Student: Which surface of the target does the binder cover?

Tutor: The target is an EthD family reductase from Polyangium, and the modelled site spans a helical stretch, neighbouring strands and a little of one loop. The structures and binding effects discussed here are all computed predictions, with no experimental measurements behind them.

Student: The target sequence is: MYRVTILYPHAEGKRFDLDYYVQKHVPMVRALLGPFGLRSAEVAEGLPRNGAPPPFVVIASMTFDSLEDFQRGMAQHGRQINEDLPSYTDMKPTFQVSRIL

The binder, a nanobody, starts as: QVQLQESGGGLVQPGGSLRLSCAASGFTFSDYSMSWVRQAPGEGREWVSFITADGSKTYYADSVKGRFTIARDNVKNTLYLLMDSLKSDDTAVYYCAKMADLDDPLFIPYWGQGTQVTVSS

The predicted pose of the binder on its target:
Amino acid sequence: MYRVTILYPHAEGKRFDLDYYVQKHVPMVRALLGPFGLRSAEVAEGLPRNGAPPPFVVIASMTFDSLEDFQRGMAQHGRQINEDLPSYTDMKPTFQVSRIL
Amino acid sequence: QVQLQESGGGLVQPGGSLRLSCAASGFTFSDYSMSWVRQAPGEGREWVSFITADGSKTYYADSVKGRFTIARDNVKNTLYLLMDSLKSDDTAVYYCAKMADLDDPLFIPYWGQGTQVTVSS
């Protein structure tokens, strides 16, 4: 199984609308990618340490049976998913794809 | 710079055949999975077929299984779609897509300009 991790780095003056992300964006992604082997989608909010902001305000994860499944889903729906980005953030996310051991 | 140039579209009668080609440049073609997608008038884009970087696995949308064949030539950096038993519902602009990989931001495929396929009597 494979994990796609999306990391939204903290930056001064950048916005992240967590309510929209959790209530609108992630449910849309689940609906669109579910037919393409999406097994789970999880969202974690970063917590401050010693009054300092977290390195990442949000970390999201998706799990797929195969990378080909994820790629096929993004070929069909990737434009719609990524066009929604400005609706919840002006941050530039970082991505990592990992194999689950 | 990634460049994808589709060709081989045209007007064809129902039941006919076409072979689409996509010439790829500006990246290491053999490192990337590739797809064909299509867009009919007034419709969203529909994924059609997918092939892994080494060509070992192929996938097809249910609407085209048994009629279409995806292939690649990693020496000539060319992707193909062999279309048989064409129907009017296959009328669309067909796009070659370089699939996103581990280092691509946003995981958005890179699209070519498309080639028109029109199936009519």

Numbering runs sequentially along each chain, with no antibody scheme. What does the first mutation, Ser33Gly in the binder's CDR1 loop, do to binding?

Tutor: The starting design has no reliable placement on the target, so Ser33's contacts are unknown. Predicted binding becomes weaker, and serine stays. The variant cannot be placed either, leaving no contacts to explain the loss.

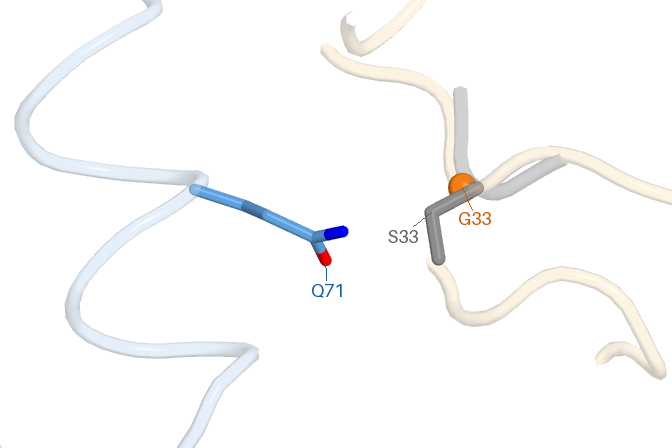
Ser33Gly near target Gln71, with the old side chain gray, the new one orange and target residues blue. These views use one predicted model apiece and draw its polar contacts as dashes; only those that persist from model to model count as bonds in the text.

Student: Does Lys57Arg, in CDR2, bind less well than the parent sequence, our best design so far?

Tutor: Lys57's partners are likewise unknown. The variant is predicted to bind about as well, so lysine stays. Arg57 forms a salt bridge with target Glu68, but that pairing brings no clear advantage.

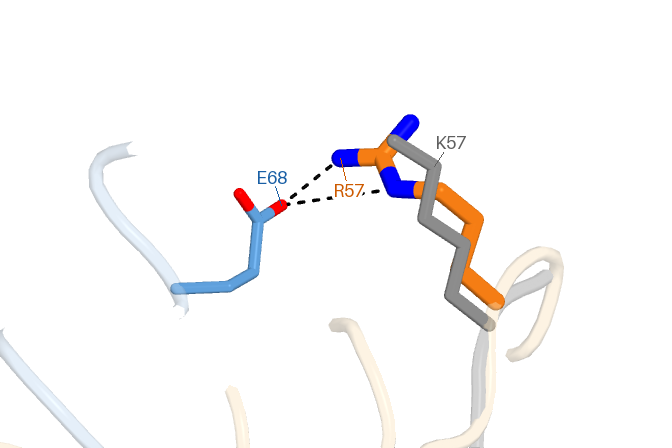
Lys57Arg beside target Glu68.

Student: How does Leu102Ile, in CDR3, compare in affinity?

Tutor: Leu102 has no dependable contacts to compare. Predicted affinity closely matches the parent sequence, which is retained. Ile102 rests against target Val97; exchanging similar hydrophobic side chains probably changes little.

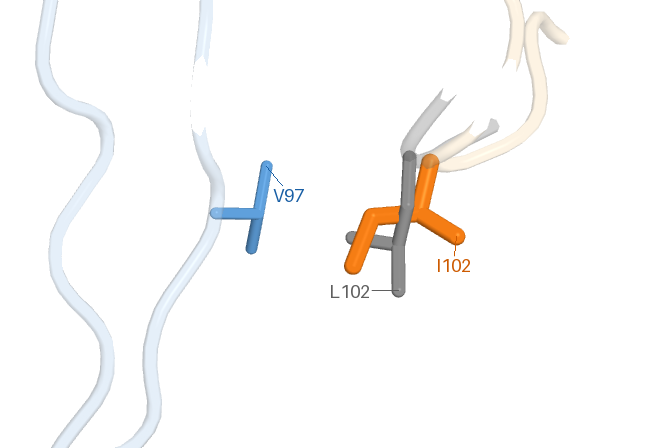
Leu102Ile beside target Val97.

Student: Does Leu102Trp, at that same position, undermine the parent sequence?

Tutor: No, it keeps pace in the predictions, though it is not adopted. Its placement is uncertain, so contacts cannot show how the large ring is tolerated.

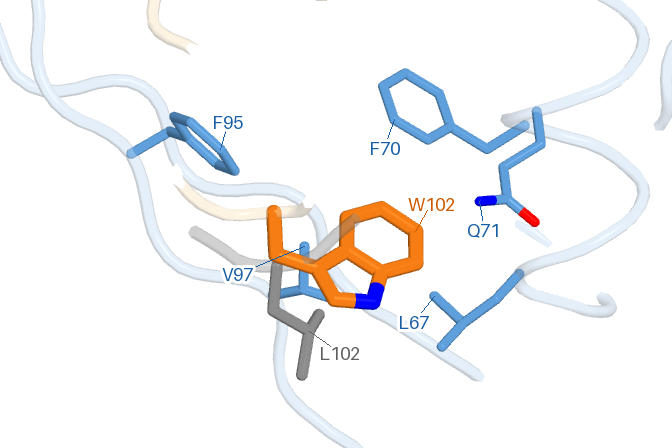
Leu102Trp with target Leu67, Phe70, Gln71, Phe95 and Val97.

Student: Does Ile108Leu, in CDR3, improve recognition of the target?

Tutor: What Ile108 touches is unresolved. Predicted recognition improves, and this becomes the parent sequence. The binder now has a credible pose, with Leu108 against target Gly78 and Asn82. Leucine branches farther from the backbone than isoleucine, which may fit better over the helix where glycine leaves room.

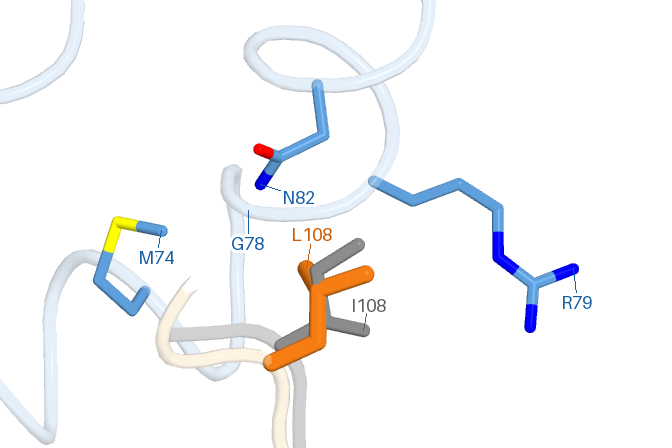
Ile108Leu with target Met74, Gly78, Arg79 and Asn82.

Student: What consequence do Leu108Gln and Pro109Leu have together?

Tutor: Leu108 meets target Gly78 and Asn82, while Pro109 lies against target Met74 and Ala75. Predicted binding weakens, and both mutations are dropped. The pose becomes uncertain. Glutamine may be too polar, or the loop may need proline's rigidity; this trial cannot separate the two.

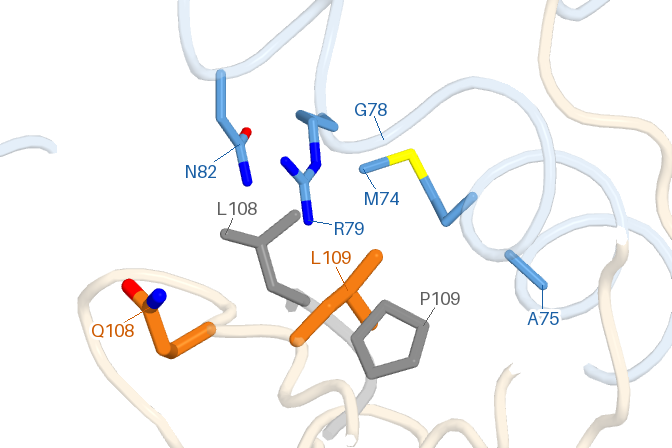
Leu108Gln and Pro109Leu with target Met74, Ala75, Gly78, Arg79 and Asn82.

Student: Does the Phe50Trp variant bind less well than the parent sequence?

Tutor: Phe50, in CDR2, lies across target Glu68, Gln71 and Arg72. The variant is predicted to bind far less well, so phenylalanine stays. No reliable pose remains, suggesting that the larger ring does not fit against this part of the helix.

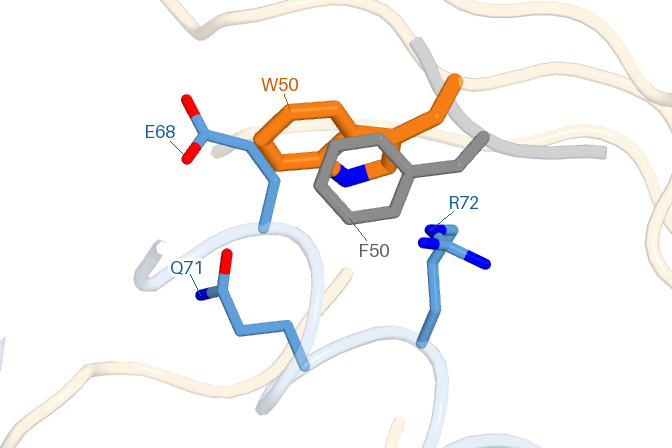
Phe50Trp with target Glu68, Gln71 and Arg72.

Student: How does Phe107Leu compare in affinity?

Tutor: Phe107, in CDR3, sits on a hydrophobic patch of target Phe70, Phe95 and Val97. The variant outperforms the parent sequence in predicted affinity and replaces it. Leu107 touches the same residues, and binder Trp111 gains a hydrogen bond to the backbone of target Ala75. The smaller side chain may let the neighbouring segment settle more closely.

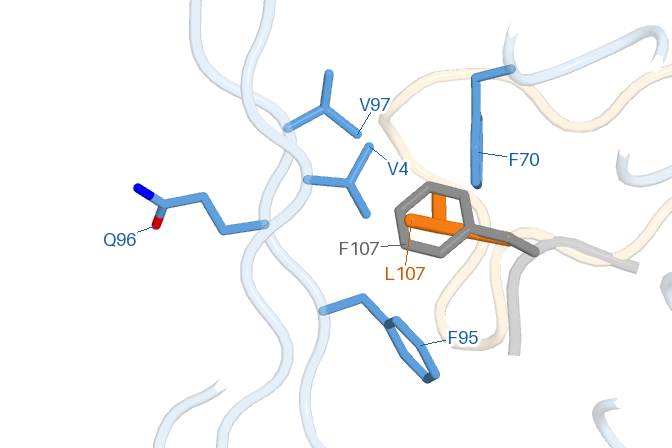
Phe107Leu with target Val4, Phe70, Phe95, Gln96 and Val97.

Student: Does Ser35Tyr undermine what the parent sequence does well?

Tutor: Ser35, in CDR1, only grazes target Ala75. The mutation severely undermines predicted binding and is discarded. The binder can no longer be placed with confidence, perhaps because tyrosine crowds a space that only a small residue fits.

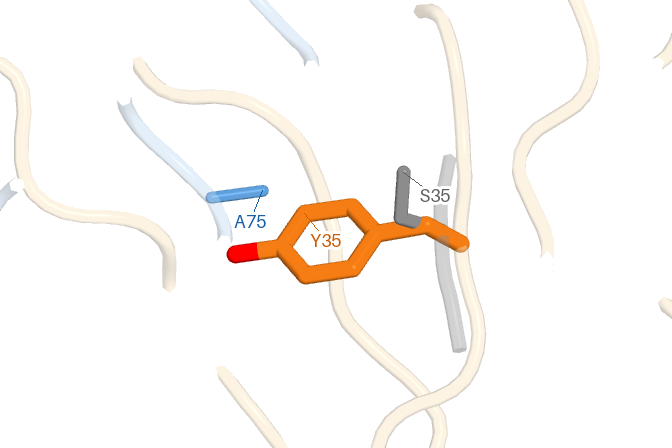
Ser35Tyr beside target Ala75.

Student: Does Lys57Arg improve recognition in the current parent sequence?

Tutor: Here Lys57 makes no lasting contact with the target. Predicted recognition is essentially unaffected, and lysine stays. Arg57 again pairs with target Glu68; the cost of taking both charges out of water may offset their attraction.

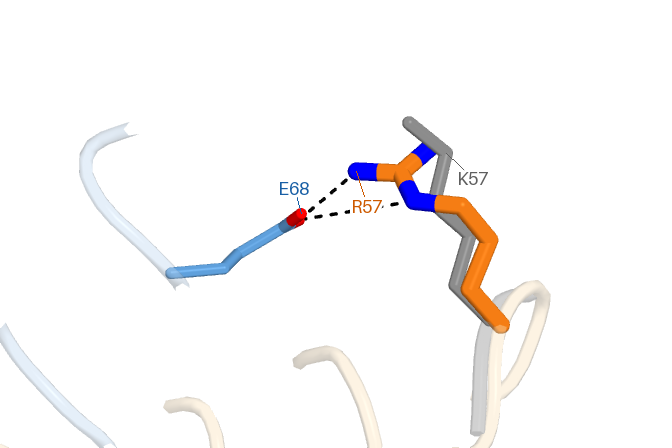
Lys57Arg with target Glu68.

Student: What does Ser33Asn do to binding?

Tutor: Ser33 now just brushes target Gln71. Predicted binding becomes stronger, and the mutation is carried forward. Asn33 hydrogen bonds to that glutamine, so its longer polar side chain plausibly spans a gap that serine cannot.

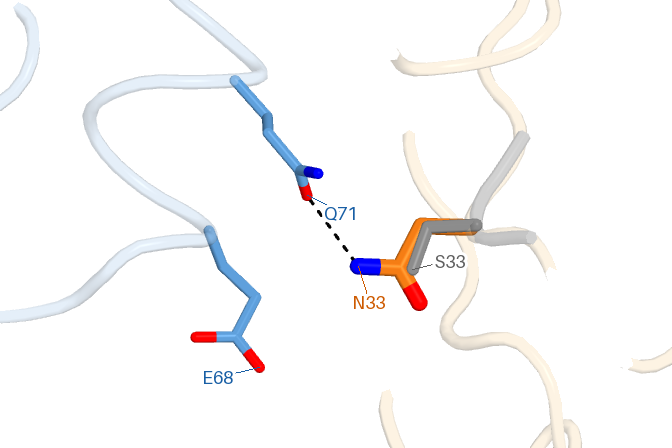
Ser33Asn with target Glu68 and Gln71.

Student: Does the Met99Gly variant bind less well?

Tutor: Met99, in CDR3, nestles against target Gln71 and Ala75. The variant is expected to bind far less well, so methionine stays. Gly99 scarcely reaches Gln71, and the backbone of binder Ala100 loses its hydrogen bond to that residue. Binder Thr52 and Tyr59 gain contact with target Glu68, which does not compensate. Glycine probably leaves a cavity and loosens the loop.

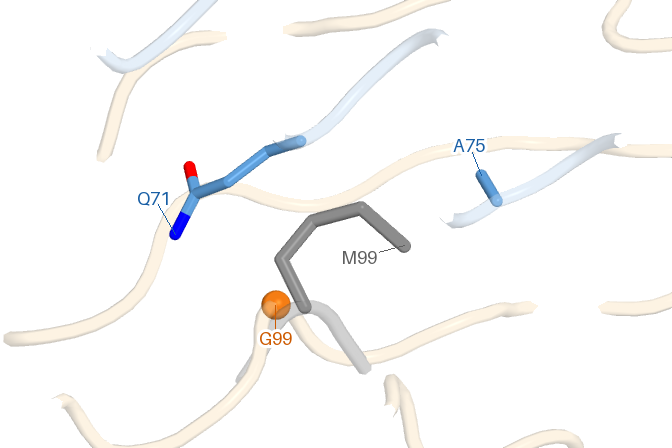
Met99Gly with target Gln71 and Ala75.

Student: How does Pro105Leu with Leu107Gln compare in affinity?

Tutor: In CDR3, Pro105 has no consistent target partner, while Leu107 covers target Phe70, Phe95 and Val97. Predicted affinity falls far short of the parent sequence, which stands. Leu105 reaches target Phe70, Gln71 and Val97, but Gln107 disengages. Binder Leu102 leaves target Val97, Pro109 leaves target Met74, and Trp111 loses its hydrogen bond to target Ala75, although Tyr59 gains contact with target Glu68 and Leu108 with target Arg79. The loop seems to rearrange, perhaps because glutamine suits the hydrophobic patch poorly, but either mutation could be responsible.

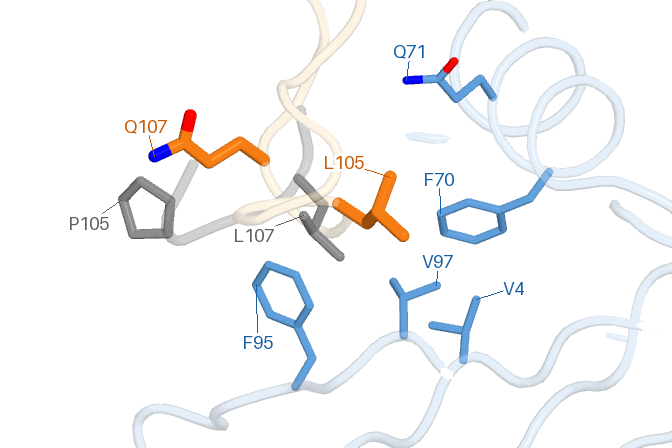
Pro105Leu and Leu107Gln, with the old binder laid onto the new pose, near target Val4, Phe70, Gln71, Phe95 and Val97.

Student: Do Asn33Asp and Tyr59Asp together undermine the parent sequence?

Tutor: Asn33 hydrogen bonds to target Gln71, and Tyr59, in CDR2, leans on target Arg72. The pair greatly undermines predicted binding and is rejected. No trustworthy pose emerges. Added negative charge near target Glu68 may be unfavourable, as may losing the tyrosine ring, but neither mutation is isolated.

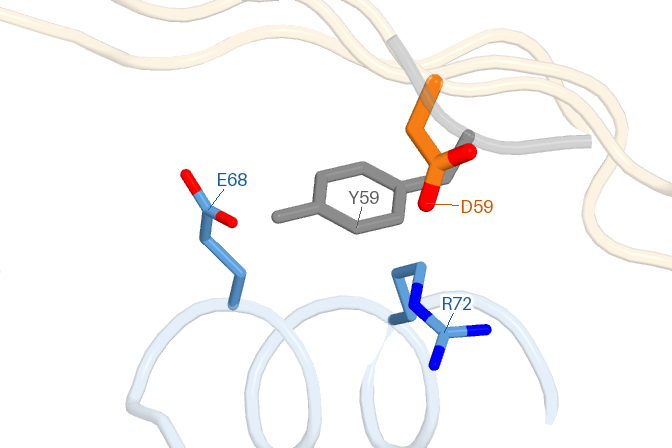
Tyr59Asp with target Glu68 and Arg72.

Student: Does Leu107Phe improve recognition now that Asn33 is present?

Tutor: Leu107 still contacts target Phe70, Phe95 and Val97. Predicted recognition worsens, so leucine stays. Phe107 keeps only Phe70 and Val97 of that patch. Binder Pro109 gains contact with target Ala75, but Trp111 loses its hydrogen bond there and its packing against target Arg79. Together with the opposite swap, this suggests that leucine helps partly by letting Trp111 seat itself.

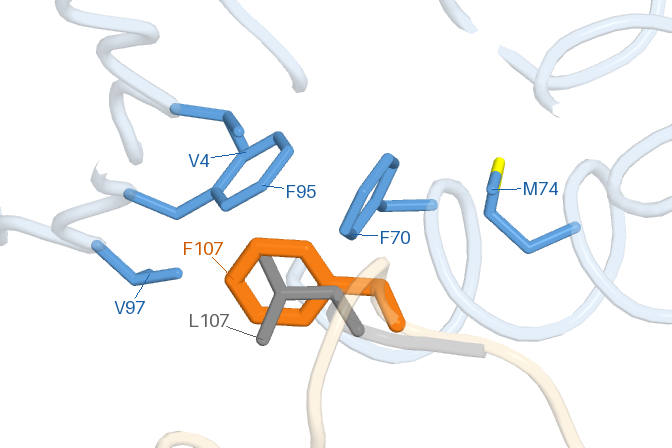
Leu107Phe with target Val4, Phe70, Met74, Phe95 and Val97.

Student: What consequence do Lys57Arg and Thr58Ile have together?

Tutor: Neither Lys57 nor Thr58, both in CDR2, holds a steady contact with the target. Predicted binding becomes stronger, and both mutations are kept. Arg57 lies against target Glu68 in a salt bridge, and binder Tyr59 gains a hydrogen bond to the same glutamate. Ile58 finds no regular partner. Since arginine alone makes little difference in earlier parent sequences, isoleucine may help orient its neighbours, but it is never tried alone.

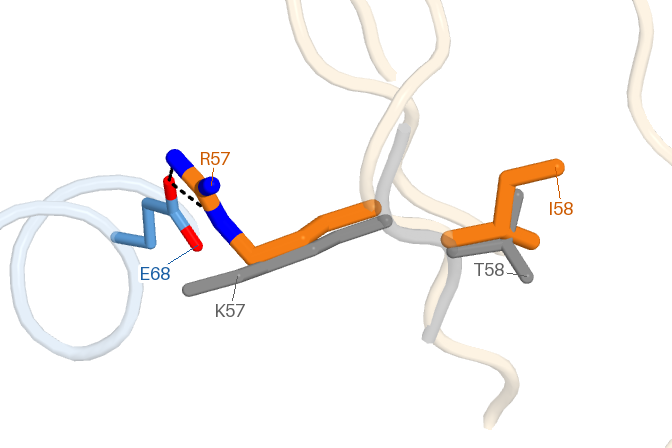
Lys57Arg and Thr58Ile with target Glu68.

Student: Which design is best overall?

Tutor: That one, carrying Ser33Asn, Lys57Arg, Thr58Ile, Phe107Leu and Ile108Leu. It is predicted to bind far better than the start, with a confidently modelled interface. Its sequence is: QVQLQESGGGLVQPGGSLRLSCAASGFTFSDYNMSWVRQAPGEGREWVSFITADGSRIYYADSVKGRFTIARDNVKNTLYLLMDSLKSDDTAVYYCAKMADLDDPLLLPYWGQGTQVTVSS

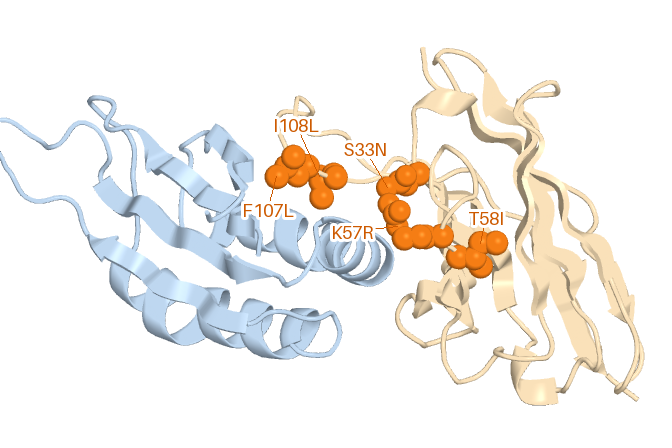
The whole final complex, target pale blue and binder pale orange, with side chains that differ from the start as orange spheres.

Student: What does this target want from a binder?

Tutor: The predictions favor aliphatic side chains in CDR3: Leu107 on target Phe70, Phe95 and Val97, Leu102 alongside, Leu108 over target Gly78 and Asn82, and Met99 against target Gln71 and Ala75. They also favor polar partners for the helix, with Asn33 and the Ala100 backbone bonding to target Gln71, and Arg57 and Tyr59, accompanied by Ile58, engaging target Glu68. Binder Phe50 supplies a ring of suitable size. Framework residues Val37, Trp47 and Trp111 also line the modelled interface, though no trial varies them.

On the binder, the predictions argue against extra bulk at positions 35 and 50 and glycine at 33 or 99. Glutamine at 107 or 108, leucine replacing the prolines at 105 or 109, and aspartate at 33 or 59 also look risky, although that evidence comes only from paired mutations.